The starting design was a nanobody (VHH) that sat with all three CDR loops against a mostly helical face of a YdcH family protein from Thaumasiovibrio.

Target sequence: MLGEKHDLVTDFPHFSERIAEMRQQNADFKEMSQQYDDLDKQIRVLELNDSPISDMAFNRLKKHRAHLKDRLYHMLTH

Starting nanobody: QVQLVESGGGLVQPGRSLRLSCAASGYTGRIFDMAWYRQAPGKQRELVASIFLSGITEYADSVKGRFTISRDNGKNTVYLQMNSLKPEDTAVYYCNVLAEIYWGQGTQVTVSS

Predicted structure:
Amino acid sequence: MLGEKHDLVTDFPHFSERIAEMRQQNADFKEMSQQYDDLDKQIRVLELNDSPISDMAFNRLKKHRAHLKDRLYHMLTH
Amino acid sequence: QVQLVESGGGLVQPGRSLRLSCAASGYTGRIFDMAWYRQAPGKQRELVASIFLSGITEYADSVKGRFTISRDNGKNTVYLQMNSLKPEDTAVYYCNVLAEIYWGQGTQVTVSS
Repeated sequence: MLGEKHDLVTDFPHFSERIAEMRQQNADFKEMSQQYDDLDKQIRVLELNDSPISDMAFNRLKKHRAHLKDRLYHMLTH
Repeated sequence: QVQLVESGGGLVQPGRSLRLSCAASGYTGRIFDMAWYRQAPGKQRELVASIFLSGITEYADSVKGRFTISRDNGKNTVYLQMNSLKPEDTAVYYCNVLAEIYWGQGTQVTVSS
């Protein structure tokens, strides 16, 4: 039904323990990582449907997903 | 059923301000993207501003510095503060959530002397 997950652990497989640590220890990281995973699911649902959203709106969601991913990666590497 | 209720439109003179609001109800998930679009007579609907759940905002170039989008995440309500209004801002303003999936009925904003 849904396409492949691109949740945080799937995108950063070498950081799985670090992600679990950070979710437990850092409330901002926990919230941001949950937003990333939920946004990824929303994007995947839109990709499966013949949804009539514009390319511009779809790209806006993808841009935001990429922004969250970059912020999360920065937190994971420092 | 998802419902969006806009308010705050009206007729104002150039240089004045209006504040639009839109409350979303009936959706059980996270509303990541809340936005305002506008459509002037004879033109296509255009994005005015968007705000993400994280607080990240985007603005059309034509409104930067004059309009401010904000949201109250506890009420799923989005606002548009429109300052220094110009006649070219005249349009029907539509509340939108979930990236063009759900739309309000629109509220008329008219800027005229």

CDR1 lay along target Glu31 to Leu39, CDR2 mainly covered target Arg60 to His67, and CDR3 reached the target loop around Ile53. Numbering is sequential along each chain rather than by an antibody scheme, and all mutations are in the binder. Every structure and outcome here is a computed estimate, not a measurement.

## Variant 1: p.Phe52Leu

Binder Phe52, in CDR2, rested against target Leu39, Leu61 and His64. With leucine there, the variant underperformed the starting design in silico. No reliable binding pose emerged, perhaps because leucine could not cover this largely hydrophobic patch as the broad ring had.

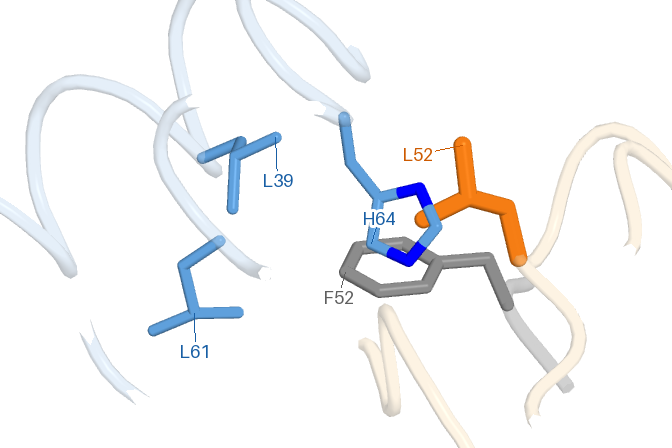
The p.Phe52Leu site, with the old side chain in gray, the new one in orange, and target Leu39, Leu61 and His64 in blue. Each close-up shows one of several predicted models, with close polar atoms joined by dashes; the discussion ignores those that don't recur across predictions.

## Variant 2: p.Leu98Ser

In CDR3, binder Leu98 only grazed target Gln42. The serine variant performed about the same, so the starting sequence remained the working design. Serine also just brushed Gln42, while binder Arg30 shifted its packing from target Asp38 to Gln34. Leucine had probably contributed little.

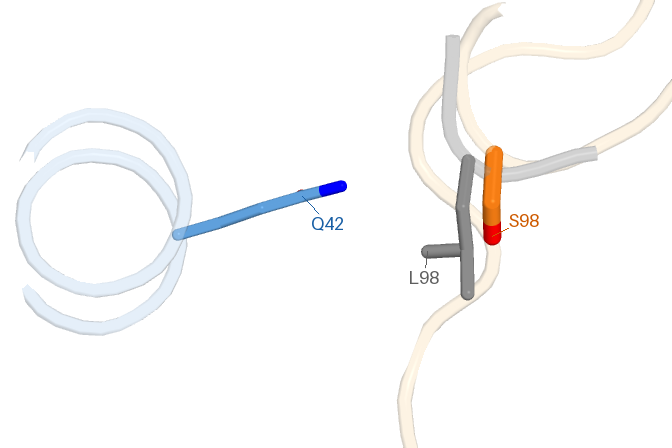
Close-up of p.Leu98Ser beside target Gln42.

## Variant 3: p.Glu58Asp and p.Glu100Ser

Binder Glu58, in CDR2, leaned on target Arg60 and formed a salt bridge with Lys63. Binder Glu100, in CDR3, contacted target Ile53, Ser54 and Ala57, with hydrogen bonds to that serine's side chain and backbone. Shortening both gave a variant that underperformed in silico and could not be placed confidently. Lost reach at either position could have been responsible.

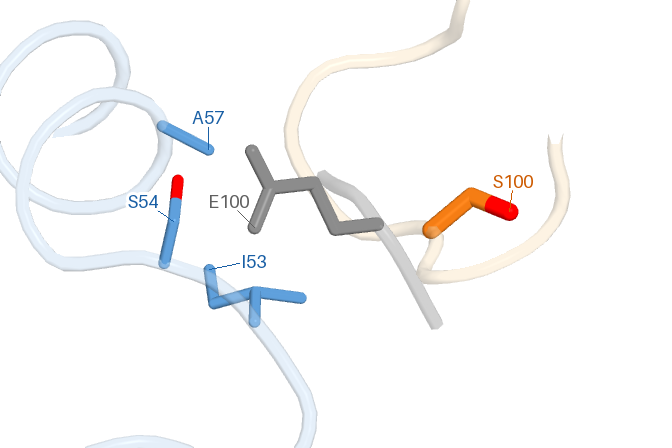
The p.Glu100Ser site with target Ile53, Ser54 and Ala57.

## Variant 4: p.Phe32Tyr and p.Ser54Asn

Binder Phe32, in CDR1, lay against target Gln35, Asp38 and Leu39, while binder Ser54, in CDR2, skimmed target Gln35 and His64. In silico, this pair underperformed the working design. Its pose was uncertain. Both mutations added polar bulk, which may have crowded the helices.

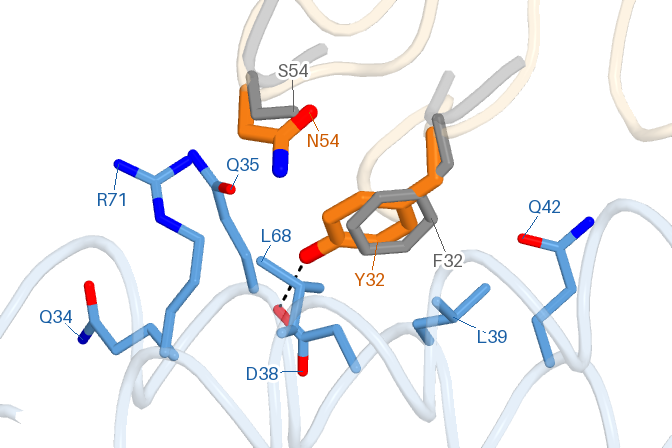
Mutations p.Phe32Tyr and p.Ser54Asn among target residues including Gln35, Asp38 and Leu39.

## Variant 5: p.Arg30Thr and p.Phe52Tyr

Binder Arg30, in CDR1, formed salt bridges with target Glu31 and Asp38, and binder Phe52 covered target Leu39, Leu61 and His64. The double mutant underperformed in silico, with no dependable pose. Losing the positive charge and pushing a hydroxyl toward leucines were both plausible costs.

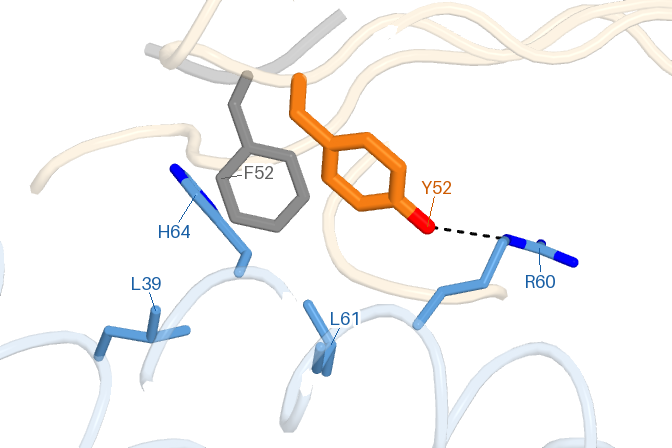
View of p.Phe52Tyr with target Leu39, Arg60, Leu61 and His64.

## Variant 6: p.Phe32Ser and p.Leu53Ser

Serines replaced binder Phe32, which contacted target Gln35, Asp38 and Leu39, and CDR2's Leu53, which also touched Gln35. The result was roughly level with the working design and was not kept. Binder Ser32 hydrogen-bonded to target Gln42, while binder Ser53 hardly reached Gln35. Binder Asp33 lost its salt bridge to target Arg60, and binder Ile101 left target Ile53. The new hydrogen bond may have offset some of these losses, and position 32 apparently did not need a ring.

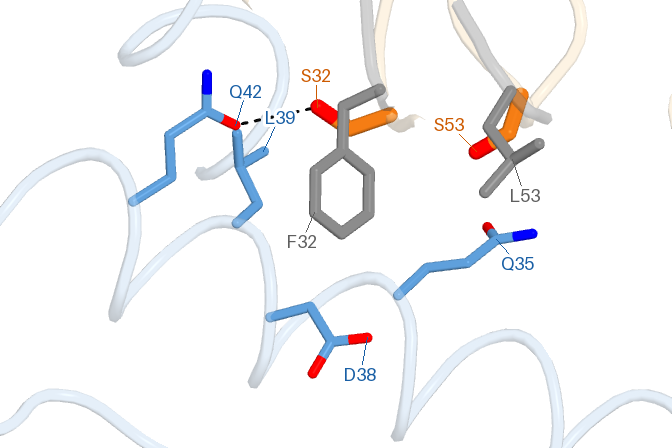
Mutations p.Phe32Ser and p.Leu53Ser with target Gln35, Asp38, Leu39 and Gln42.

## Variant 7: p.Ile56Trp and p.Ala99Ile

CDR2's Ile56 sat on target His64 and His67, and CDR3's Ala99 met target Leu61. Enlarged at both positions, the nanobody underperformed in silico. It had no convincing placement, possibly because one or both sites lacked room.

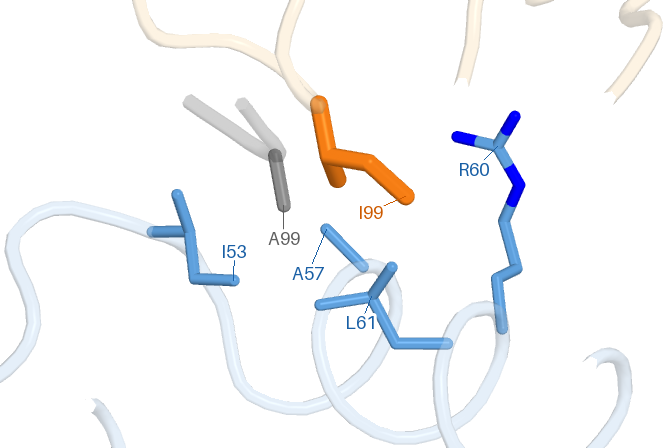
Close-up of p.Ala99Ile with target Ile53, Ala57, Arg60 and Leu61.

## Variant 8: p.Arg30Leu and p.Ala99Ser

This variant removed the binder charge facing target Glu31 and Asp38 and added a hydroxyl where binder Ala99 touched target Leu61. It underperformed the working design in silico, and its contacts could not be trusted. Either a greasy side chain near acids or a polar one near leucine might have been a mismatch.

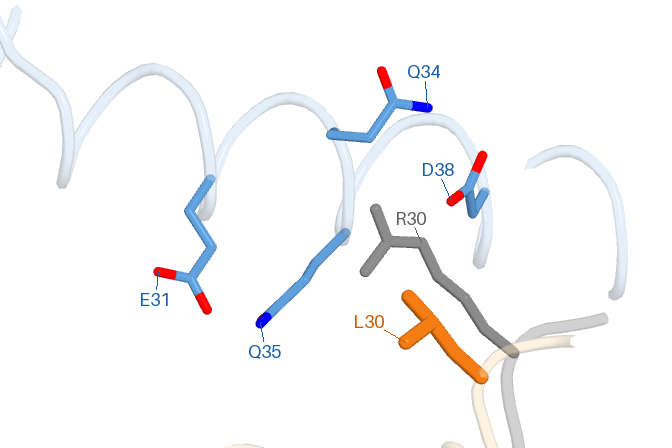
The p.Arg30Leu site with target Glu31, Gln34, Gln35 and Asp38.

## Variant 9: p.Phe52Tyr and p.Glu58Gln

Tyrosine again replaced the binder ring over target Leu39, Leu61 and His64, while glutamine neutralized the acid beside target Arg60 and Lys63. The combination underperformed in silico and gave no clear pose. Sharing tyrosine with variant 5 made the hydroxyl a suspect, although neither variant isolated it.

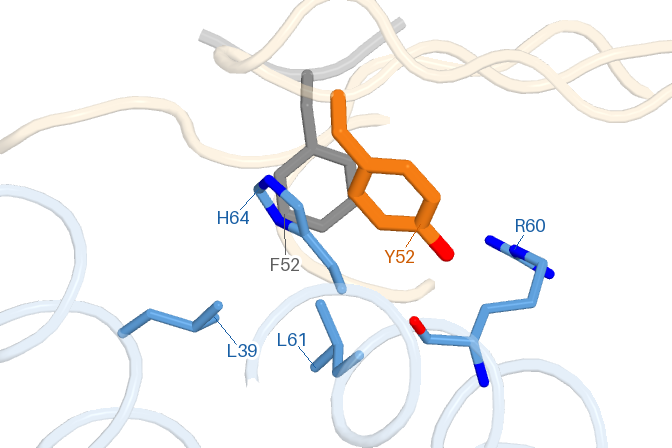
Target Leu39, Arg60, Leu61 and His64 around p.Phe52Tyr.

## Variant 10: p.Thr28Ser and p.Ile56Leu

Binder Thr28, in CDR1, had no consistent target contact, whereas binder Ile56 touched target His64 and His67. These conservative mutations roughly matched the working design and were left behind. Binder Ser28 likewise had no stable partner, and Leu56 retained only the His67 contact, suggesting that touching both histidines was unnecessary.

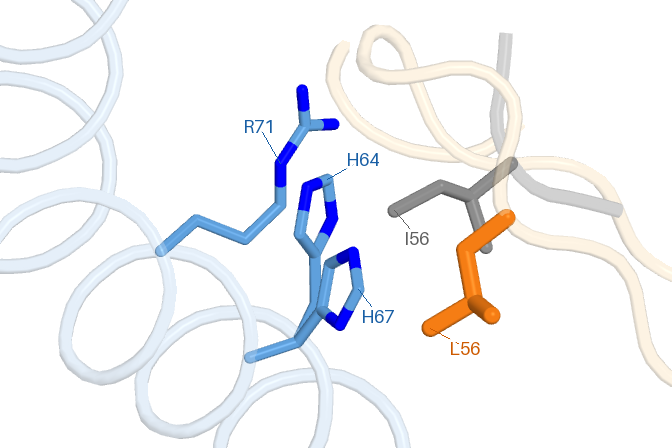
View of p.Ile56Leu with target His64, His67 and Arg71.

## Variant 11: p.Phe32Leu and p.Glu58Asp

Binder Phe32 had covered target Gln35, Asp38 and Leu39, and binder Glu58 had engaged target Arg60 and Lys63. This variant outperformed the starting sequence in silico and became the working design.

Binder Leu32 kept the Asp38 and Leu39 contacts, while Asp58 lost the salt bridge and only brushed Arg60. Binder Ser54 gained a backbone hydrogen bond to target Gln35, and binder Arg30 stopped packing against target Asp38 but kept their salt bridge. The smaller leucine may have let the loops settle, though neither mutation was tested alone. Since p.Glu58Asp was tolerated here, p.Glu100Ser became the likelier problem in variant 3.

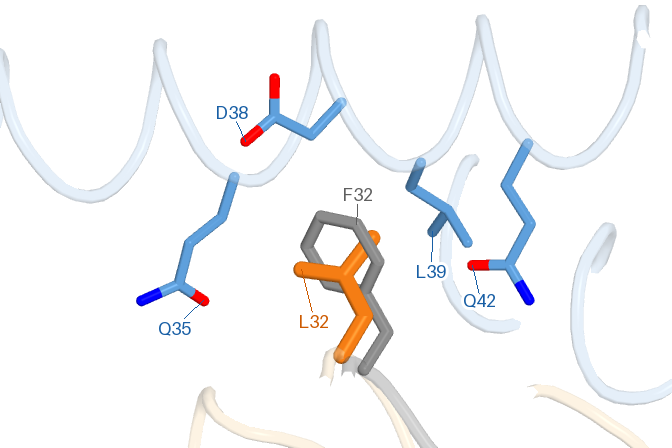
Close-up of p.Phe32Leu with target Gln35, Asp38, Leu39 and Gln42.

## Variant 12: p.Phe52Leu

In the new working design, binder Phe52 lay against target Arg60, Leu61 and His64. Leucine underperformed it in silico by a wide margin. As in variant 1, no reliable pose remained, strengthening the inference that this site needed the ring's broad surface.

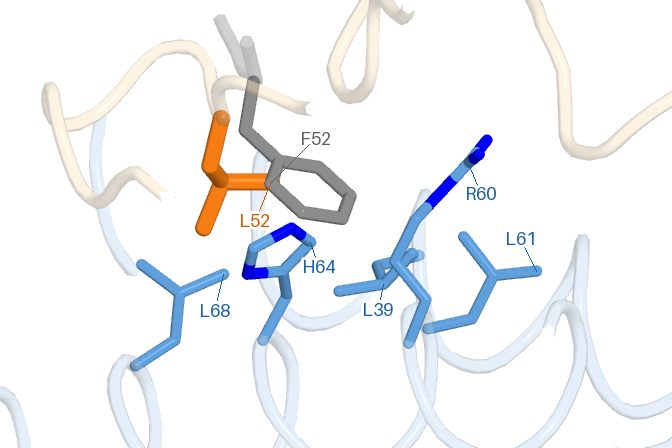
The p.Phe52Leu site with target Leu39, Arg60, Leu61, His64 and Leu68.

## Variant 13: p.Phe52Met and p.Ile56Tyr

Flexible methionine replaced the binder ring on target Arg60, Leu61 and His64, and tyrosine replaced the isoleucine on target His64 and His67. Together they underperformed in silico. Binder Met52 held only His64, while binder Tyr56 left both histidines and scarcely touched target Lys63. Reduced packing at both sites was the likely cause.

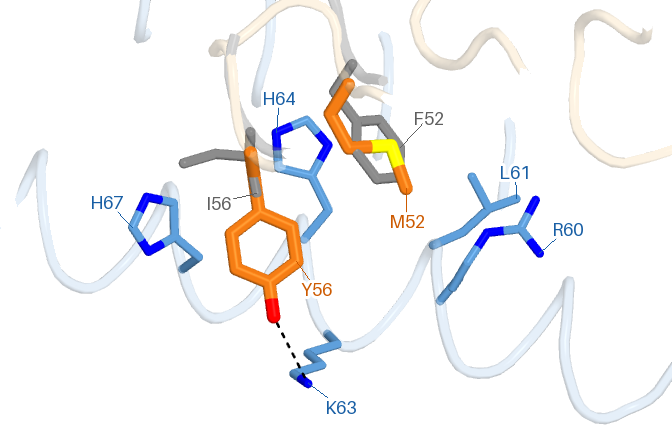
Mutations p.Phe52Met and p.Ile56Tyr with target Arg60, Leu61, Lys63, His64 and His67.

## Variant 14: p.Ile56Val and p.Asn96Ser

Binder Ile56 spanned target His64 and His67, while CDR3's Asn96 made no lasting target contact. With both trimmed, the variant outperformed the working design in silico, and both mutations were carried forward. Binder Val56 contacted only His64, and Ser96 still had no steady partner, so the contacts did not explain the gain.

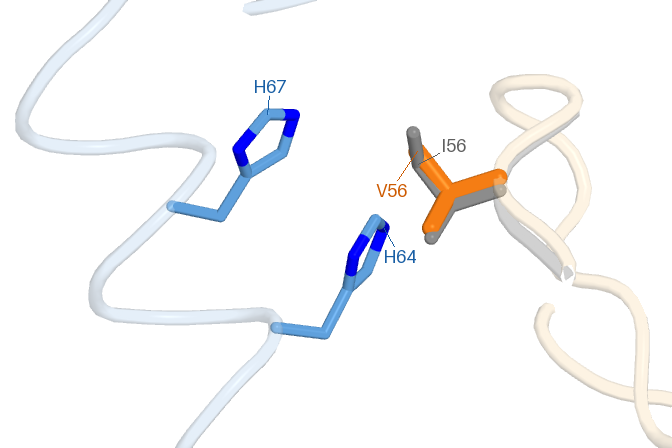
View of p.Ile56Val beside target His64 and His67.

## Variant 15: p.Arg30Tyr and p.Asp33Ala

In CDR1, binder Arg30 bridged target Glu31 and Asp38 and rested on Gln34, while binder Asp33 paired with target Arg60. Without these charges, the nanobody heavily underperformed in silico. Its position on the target was unresolved. Losing salt bridges to both helices probably mattered, but each mutation's share was unknown.

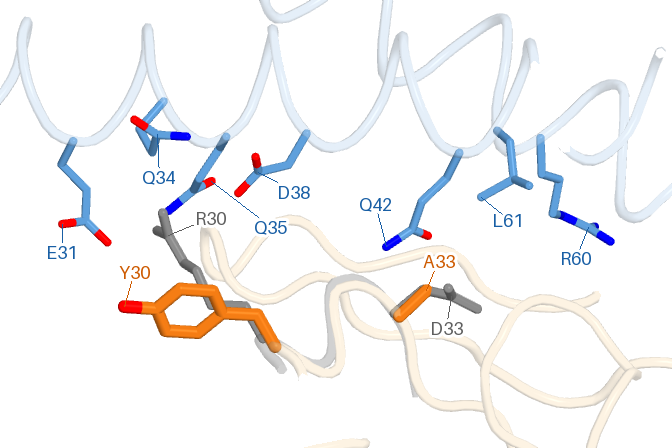
Mutations p.Arg30Tyr and p.Asp33Ala among target residues including Glu31, Gln34, Asp38 and Arg60.

## Variant 16: p.Leu98Val

Binder Leu98 still made only glancing contact with target Gln42. Valine outperformed it in silico and was kept. Binder Val98 and Leu32 now both packed against Gln42, and target Leu61 gained contact with binder Asp33 while losing binder Ala99. Serine had made little difference in the earlier background, so valine's compact, beta-branched shape probably mattered more than shortening alone.

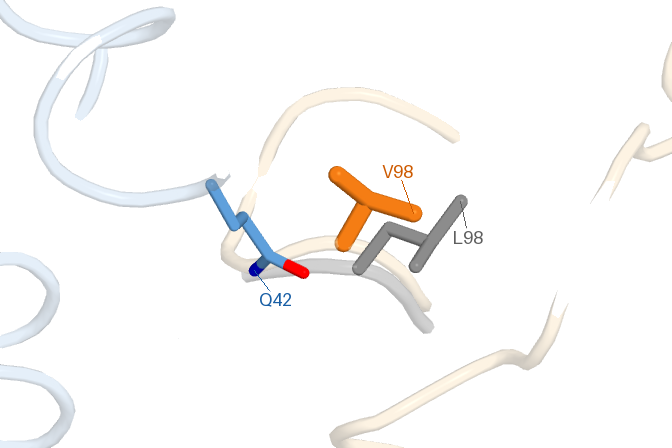
Close-up of p.Leu98Val with target Gln42.

## The resulting design

Variant 16 was the best overall and far outperformed the starting design in silico. It carried p.Phe32Leu, p.Ile56Val, p.Glu58Asp, p.Asn96Ser and p.Leu98Val.

Final sequence: QVQLVESGGGLVQPGRSLRLSCAASGYTGRILDMAWYRQAPGKQRELVASIFLSGVTDYADSVKGRFTISRDNGKNTVYLQMNSLKPEDTAVYYCSVVAEIYWGQGTQVTVSS

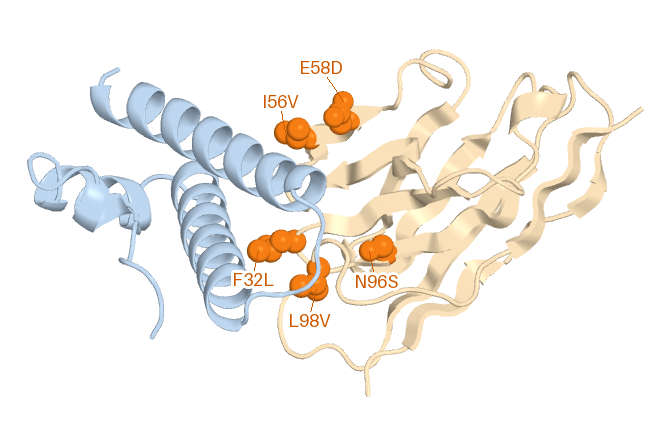
The whole final complex, with the target in pale blue, the binder in pale orange, and side chains that differ from the start as orange spheres.

The predictions most clearly favored phenylalanine at binder position 52, against target Arg60, Leu61 and His64. They also favored complementary charges, with binder Arg30 facing target Glu31 and Asp38 and binder Asp33 facing target Arg60, plus binder Glu100 hydrogen-bonded to target Ser54. Those three residues were only changed in double mutants, so their individual importance was less certain. Untested hydrophobic contacts extended the modelled interface: binder Ile101 on target Leu46 and Ile53, and framework Tyr37 and Leu47 on target Met56.

Around these anchors, the predictions favored modest aliphatic side chains: binder Val98 on target Gln42 and, on paired evidence only, Leu32 on target Leu39, Val56 on target His64 and Ala99 on target Ile53. For predicted binding, the changes to avoid were replacing binder Phe52, removing the CDR1 charges and, more tentatively, shortening Glu100 or putting large aromatics at position 56.